# Refining a minibinder against a Xanthocytophaga SRPBCC domain-containing protein

The target is an SRPBCC domain-containing protein from Xanthocytophaga.

Target sequence: MTQATTVQKSILINAPTAKVWHAITDPAMIKQLFFGTTVESEWKVGGPIVYHGEWEGNSYIDKGTILQLEPEKRFQHTYWSSVSGTTDAPENYATITYEITQEGNQSRLAITQDNVISEKTGDGWQQLLENMKKILETNS

Starting binder sequence: QASKEFIKKLLDKAQKVLNKIGPPKRAVLVRALYKKLKKNLESARKLLEFWEKIFGKNNPDMKAAFEELIKDVDEEAQ

Co-folded model of the target and the binder:
Amino acid sequence: MTQATTVQKSILINAPTAKVWHAITDPAMIKQLFFGTTVESEWKVGGPIVYHGEWEGNSYIDKGTILQLEPEKRFQHTYWSSVSGTTDAPENYATITYEITQEGNQSRLAITQDNVISEKTGDGWQQLLENMKKILETNS
Amino acid sequence: QASKEFIKKLLDKAQKVLNKIGPPKRAVLVRALYKKLKKNLESARKLLEFWEKIFGKNNPDMKAAFEELIKDVDEEAQ
């Protein structure tokens, strides 16, 4: 129970893979789906990706490096948060992986996060995926 | 030198307080608190104070929740 684990959650979305890809890479969609988060990136493998915003007037920066960027299939980046109170060092990063696969006329979006202490963290990802599904299927 | 039982209990409470923070940030923060608790109670206390200052500003419910976590750490340290 003291060892880090990996959380994976997925959801089936009635939308094309291109629309799901747009939702996880487009700045306006990210702001809508990820609780007001602003993304900044040149979208290059090996390059930085920065997510930032404010909490009660305090600016914060979450950041990482893009490891994989395969359109409509896989987006993987590392992740560290400035408010974690930890040093900006590799051992304090997690890796976030988004995978999109076509299942018939629908798309499956899977999210994996490593270095998680509790599997209950996956409940937050499940909630986010359900919200994304609602938005993508409603805005069709 | 926190016991395994206390660490689990405190982390479970902290996850509930941080539930309003979305993934992946919540998970990274919980892991950071775990690492501090494994190091010593003072380090964990300092991290909780840092979060109280950031997340409790203009949010009395979150401020009170972090104060409760800090109180739990202080009681364990005695």

All structures and outcomes here are computed predictions, not laboratory measurements.

## Helix 2 and the pocket around target Tyr79

Round 1 changes binder proline 24 to phenylalanine, and the predicted outcome for binding is a decline. Pro24, in helix 2, rests against target Tyr79, Ile96 and Trp125, and its backbone hydrogen-bonds to Gln113. Phenylalanine also reaches target Phe34 and Tyr98 but loses that bond, suggesting that the bulky ring displaces the backbone. The starting design remains the baseline.

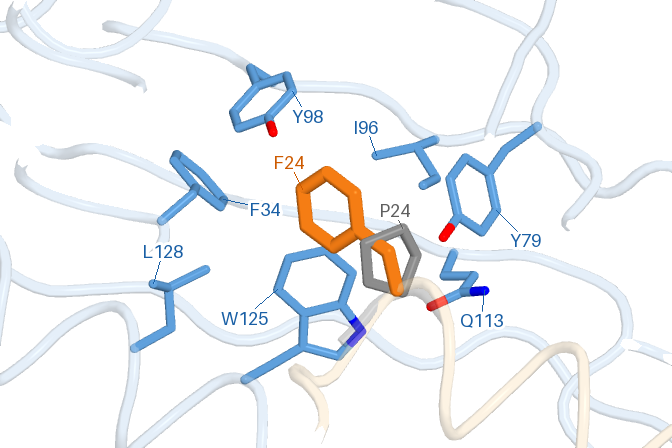
Proline 24 (gray) to phenylalanine (orange), with target residues including Tyr79, Ile96 and Trp125 in blue. Only one of the repeated predictions is pictured each time, with dashes for its possible hydrogen bonds; some don't hold up in repeat predictions, and the text doesn't count them.

Round 2 examines valine 28 to asparagine, also in helix 2. Modelled binding is diminished. Asn28 keeps valine's contact with target Tyr79 and hydrogen-bonds to its backbone, but binder Pro24 and Gln15 lose their bonds to target Gln113 and Ser118. Those losses may outweigh the gain.

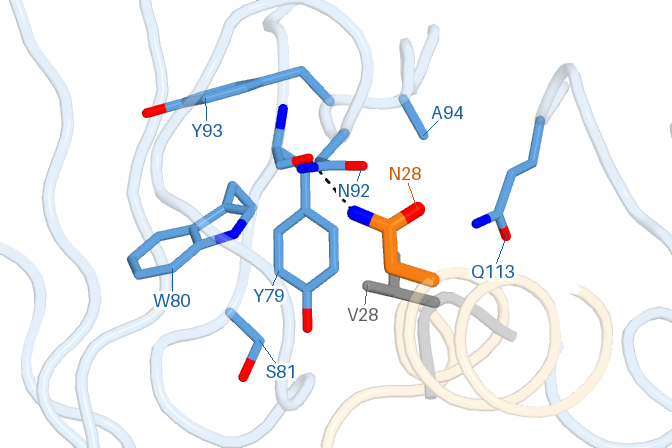
Valine 28 to asparagine, near target Tyr79, Ser81 and Asn92.

For round 3, consider proline 24 to methionine. It helps predicted binding. Met24 retains proline's contacts, including the Gln113 bond, and adds target Tyr51 and His77. A flexible nonpolar chain plausibly fills this largely aromatic pocket without straining the backbone. Met24 enters the baseline.

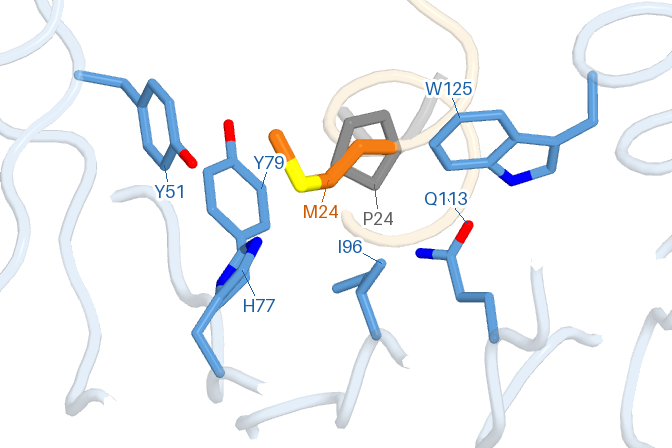
Proline 24 to methionine, among target Tyr51, His77, Tyr79 and Gln113.

## The flanking helices

In round 4, tryptophan 51 to tyrosine probably lowers affinity sharply, according to the model. Binder Trp51, in helix 3, hydrogen-bonds to the backbone of target Val83. Tyrosine bonds to neighboring Ser84 instead, while binder Met24 loses target Tyr51 and His77. The exact placement of this donor seems to matter.

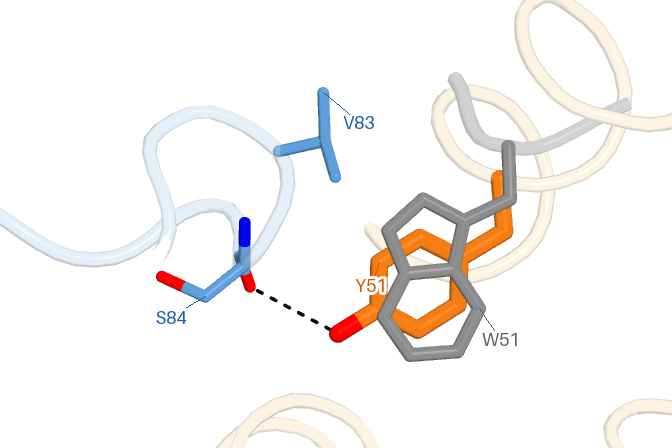
Tryptophan 51 to tyrosine, beside target Val83 and Ser84.

After leucine 11 to alanine in round 5, computed affinity is lower. Leu11, in helix 1, only grazes target Ile117, and alanine makes no lasting contact. The larger side chain may shield the interface edge or support the binder's fold.

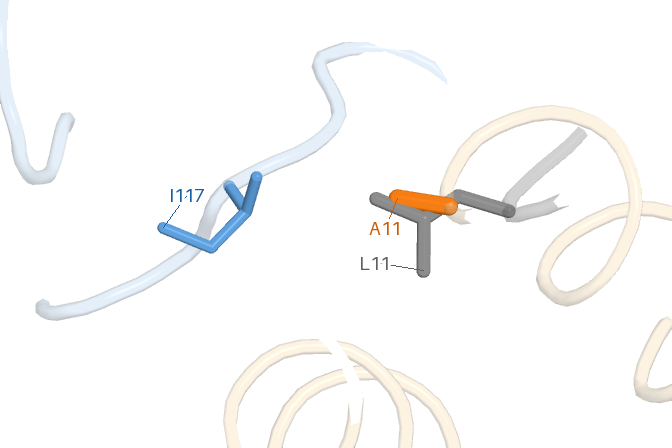
Leucine 11 to alanine, near target Ile117.

Round 6 changes tryptophan 51 to glutamine, and the predicted outcome is a steep decline. Although glutamine can donate hydrogen bonds, it merely brushes target Val83 and Ser84. Loss of the Val83 bond is again a likely cause, and Trp51 stays.

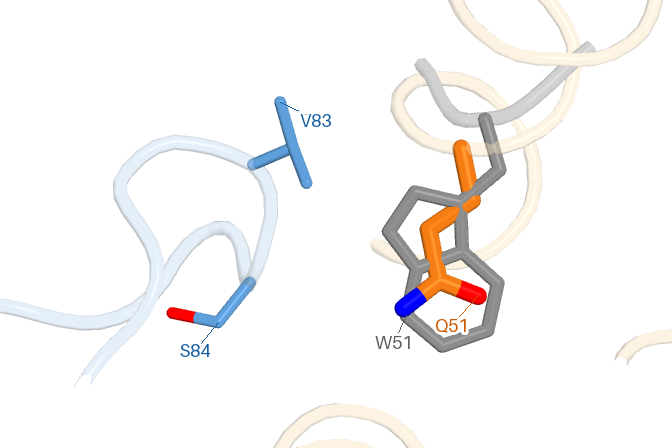
Tryptophan 51 to glutamine, beside target Val83 and Ser84.

## The binding face of helix 2

Round 7 examines proline 23 to phenylalanine, methionine 24 to proline, valine 28 to alanine and arginine 31 to glycine. Predicted binding is greatly diminished. In the baseline, these residues cover a target surface running from Phe35 and Trp125 through Tyr79 to Ile117. The variant cannot be placed reliably, so its contacts offer no explanation.

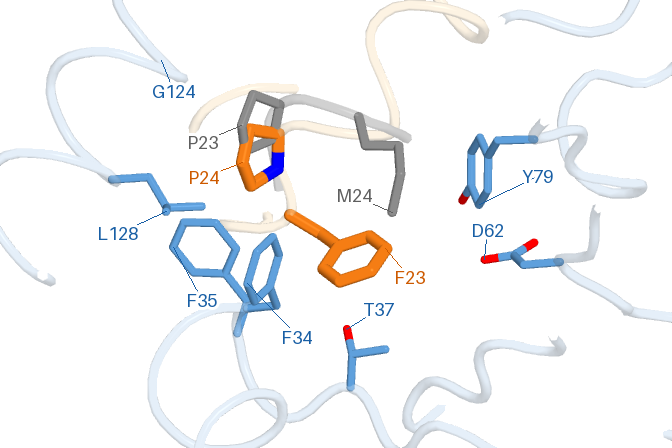
Methionine 24 to proline and proline 23 to phenylalanine, overlaid on the baseline pose near target Phe35, Tyr79 and Leu128.

Round 8 turns to methionine 24 to aspartate. It severely hurts modelled binding. No trustworthy arrangement emerges, but burying a negative charge where methionine meets target Tyr79, Ile96 and Trp125 would presumably be costly.

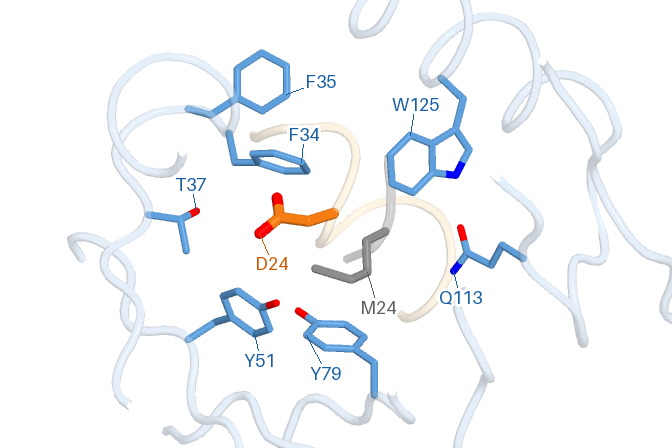
Methionine 24 to aspartate, overlaid on the baseline pose near target Tyr79, Gln113 and Trp125.

In round 9, the model indicates that valine 28 to asparagine probably boosts affinity. Asn28 still lies against target Tyr79, but now hydrogen-bonds to the backbones of Ser81 and Asn92, which valine's side chain cannot do. This variant differs from that of round 2 only by Met24, which may seat the helix so that the amide finds these partners. Asn28 joins the baseline.

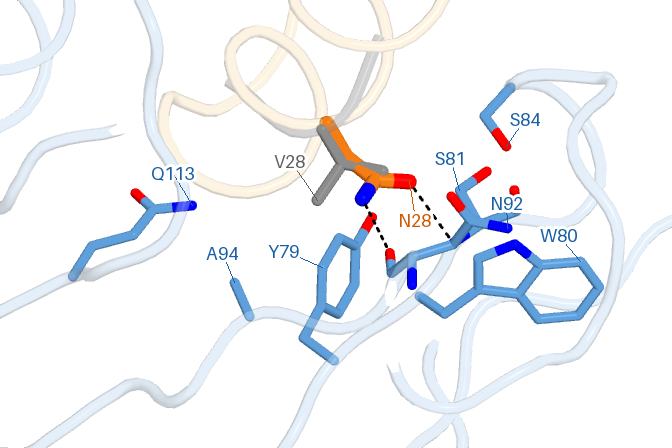
Valine 28 to asparagine, among target Tyr79, Trp80, Ser81 and Asn92.

## The pocket and its rim

Round 10 combines lysine 20 to phenylalanine, glycine 22 to tryptophan, arginine 26 to threonine and isoleucine 54 to tryptophan. Afterward, expected affinity is much lower. Binder Phe20 meets target Trp55, Trp22 reaches target Phe34, and Trp54 spreads across the target loop from Trp55 to Tyr60, while Thr26 has no stable partner. Added contact is no guarantee of improvement: losing the loop glycine before helix 2, or the salt bridge from binder Lys25 to target Glu56, could cost more.

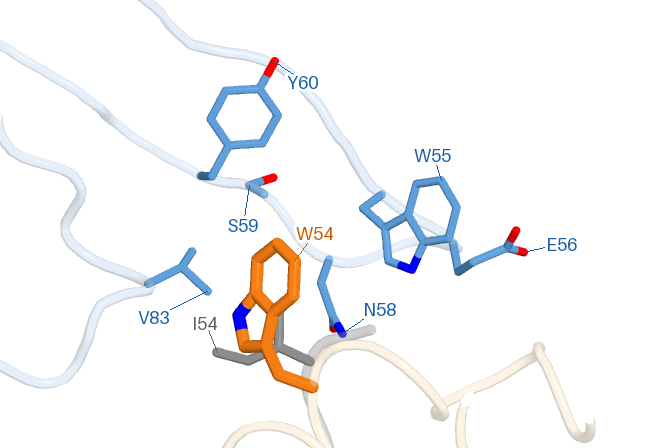
Isoleucine 54 to tryptophan, near target Trp55, Asn58, Tyr60 and Val83.

Round 11 changes lysine 4 to glycine, methionine 24 to leucine, alanine 27 to glutamate and asparagine 28 to leucine. The computed outcome is a large decline. Both leucines touch target Tyr79, but the hydrogen bonds to Gln113, Ser81 and Asn92 disappear. Binder Glu27 brings charge against target Gln113 and Thr121, and Gly4 may loosen helix 1. Any of these could contribute.

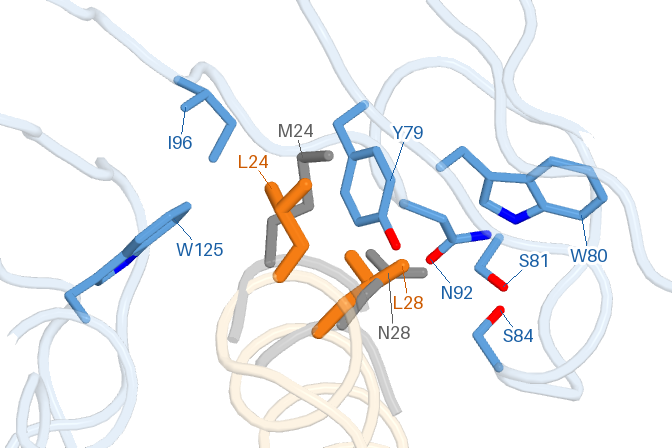
Methionine 24 to leucine and asparagine 28 to leucine, near target Tyr79, Ser81 and Trp125.

Round 12 examines methionine 24 to leucine, arginine 26 to serine, arginine 31 to methionine and alanine 32 to leucine. Predicted binding is strongly diminished. The backbone bond at position 24 shifts from target Gln113 to Tyr79, and Met31 lacks arginine's bonds to target Glu91 and Asn115. Ser26 makes no lasting contact, while Leu32 adds target Thr86. Their effects cannot be separated.

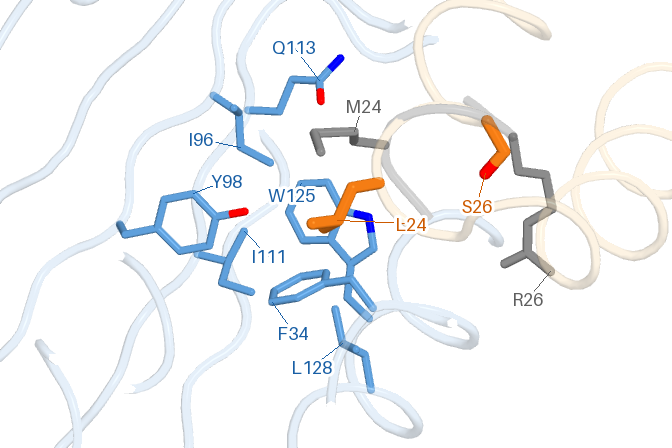
Methionine 24 to leucine and arginine 26 to serine, with target Ile96, Gln113 and Trp125.

For round 13, consider isoleucine 7 to lysine in helix 1. It hurts predicted binding. Neither residue consistently touches the target, so direct contacts do not explain the result. An indirect shift is possible, since binder Lys25 loses its salt bridge to target Glu56.

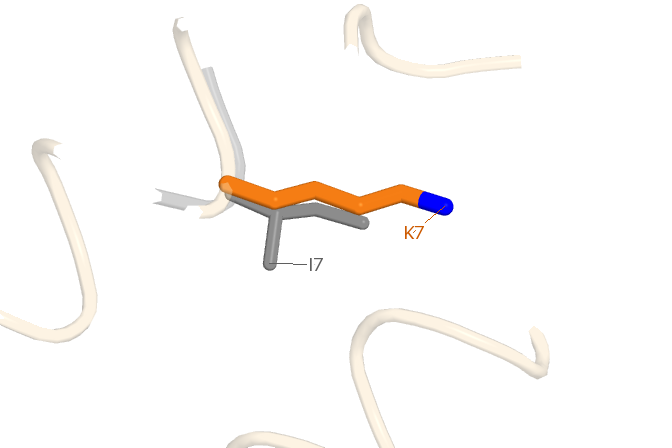
Isoleucine 7 to lysine, with no target residue near enough to draw.

## The surface around target Ser81, Val83 and Ser84

In round 14, tryptophan 51 to tyrosine, now alongside Asn28, probably lowers affinity greatly in the model. As in round 4, the hydrogen bond moves from target Val83 to Ser84. Binder Met24 also loses its bond to target Gln113.

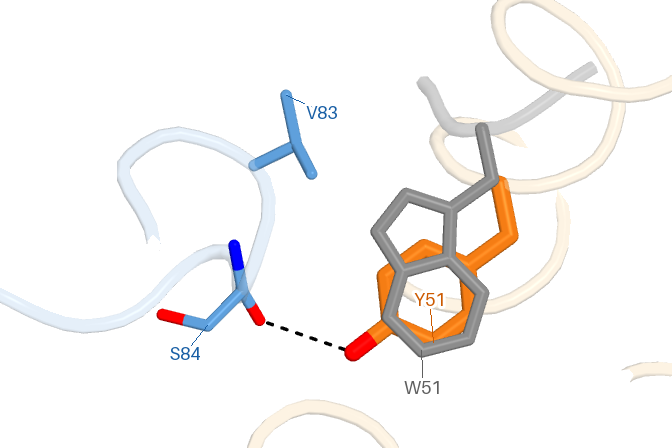
Tryptophan 51 to tyrosine, with target Val83 and Ser84.

Round 15 combines aspartate 12 to glycine, asparagine 28 to serine, leucine 29 to valine and phenylalanine 50 to threonine. After these replacements, computed affinity is far lower. Gly12 only skims target Lys120, Ser28 loses asparagine's hydrogen bonds, Val29 gives up target Ser84, and Thr50 leaves target Tyr60 and Val83. Together, the smaller side chains appear to underfill the interface.

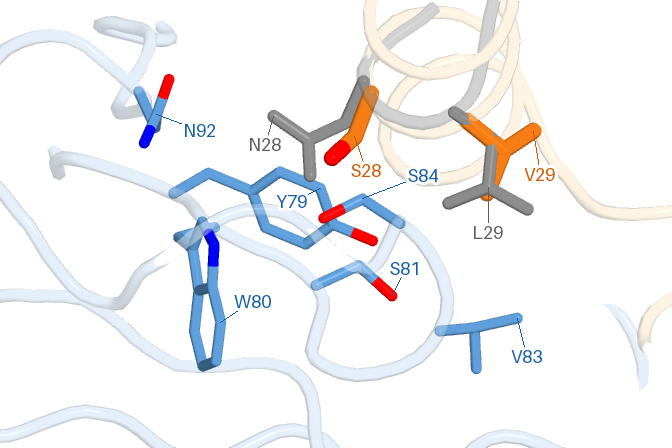
Asparagine 28 to serine and leucine 29 to valine, near target Tyr79, Ser81, Val83 and Ser84.

Round 16 changes arginine 26 to alanine, arginine 31 to leucine, phenylalanine 50 to lysine and tryptophan 51 to tyrosine. The predicted outcome is an improvement. Binder Lys50 now hydrogen-bonds to the backbone of target Val83, while binder Tyr51 leans against that valine. This handover may explain why tyrosine is tolerated here, though no replacement can be credited alone. Leu31 keeps contact with target Ile117 without arginine's hydrogen bonds, and Ala26 sheds only marginal contacts. All four enter the baseline.

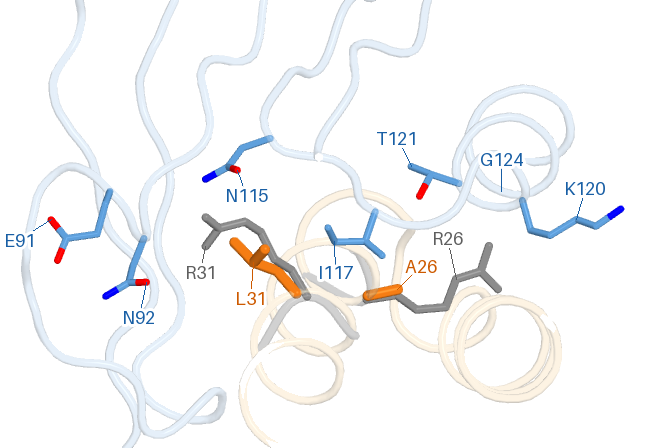
Arginine 31 to leucine and arginine 26 to alanine, near target Asn115, Ile117, Lys120 and Thr121.

Round 17 examines asparagine 28 to phenylalanine. Modelled binding is diminished. The ring touches target Tyr79, Trp80, Ser81, Ser84 and Ala94 but cannot reproduce the amide's bonds to Ser81 and Asn92, and binder Met24 loses its bond to target Gln113. Broader packing apparently fails to compensate, and Asn28 stays.

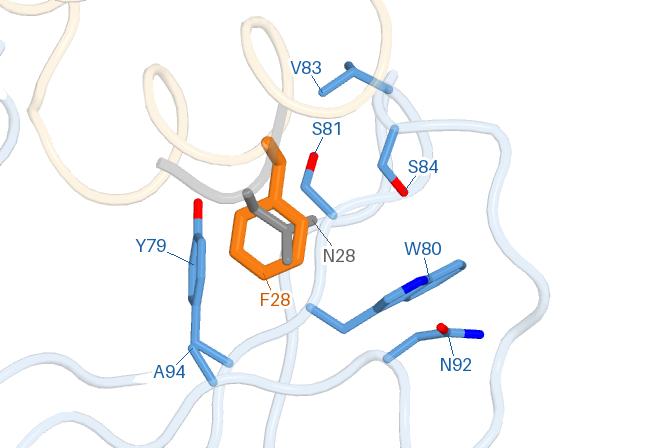
Asparagine 28 to phenylalanine, among target Tyr79, Trp80, Ser81 and Asn92.

## The whole interface

The best design comes from round 16 and carries Met24, Ala26, Asn28, Leu31, Lys50 and Tyr51. Its interface is modelled with confidence, and its predicted binding is far better than that of the starting design.

Final binder sequence: QASKEFIKKLLDKAQKVLNKIGPMKAANLVLALYKKLKKNLESARKLLEKYEKIFGKNNPDMKAAFEELIKDVDEEAQ

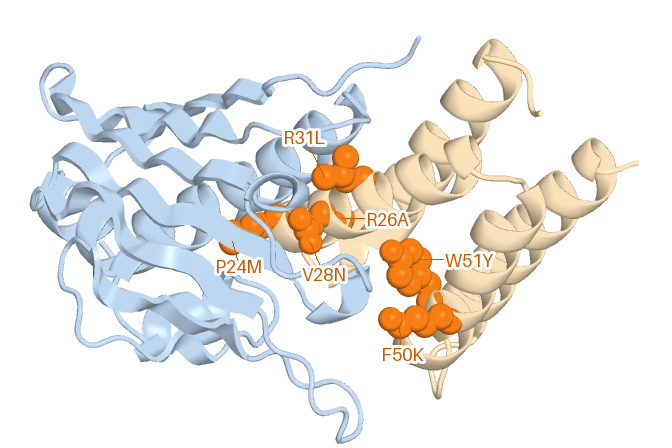
The final complex, with the target pale blue, the binder pale orange and side chains that differ from the start as orange spheres.

The predictions favor an interface centered on binder helix 2. Position 24 calls for a flexible nonpolar side chain that fits against target Tyr79, Ile96 and Trp125 while preserving the backbone bond to Gln113, and methionine does best among those tried. With Met24 present, position 28 favors asparagine, whose amide reaches the backbones of target Ser81 and Asn92.

On the flanks, the predictions favor a donor for the backbone of target Val83, either binder Trp51 or Lys50 accompanied by the other round 16 replacements. They also favor keeping nonpolar Ile7 and Leu11 in helix 1. They disfavor aspartate or phenylalanine at 24, phenylalanine at 28, and replacing Trp51 without another donor. Added bulk that comes at the expense of these hydrogen bonds is expected to weaken binding.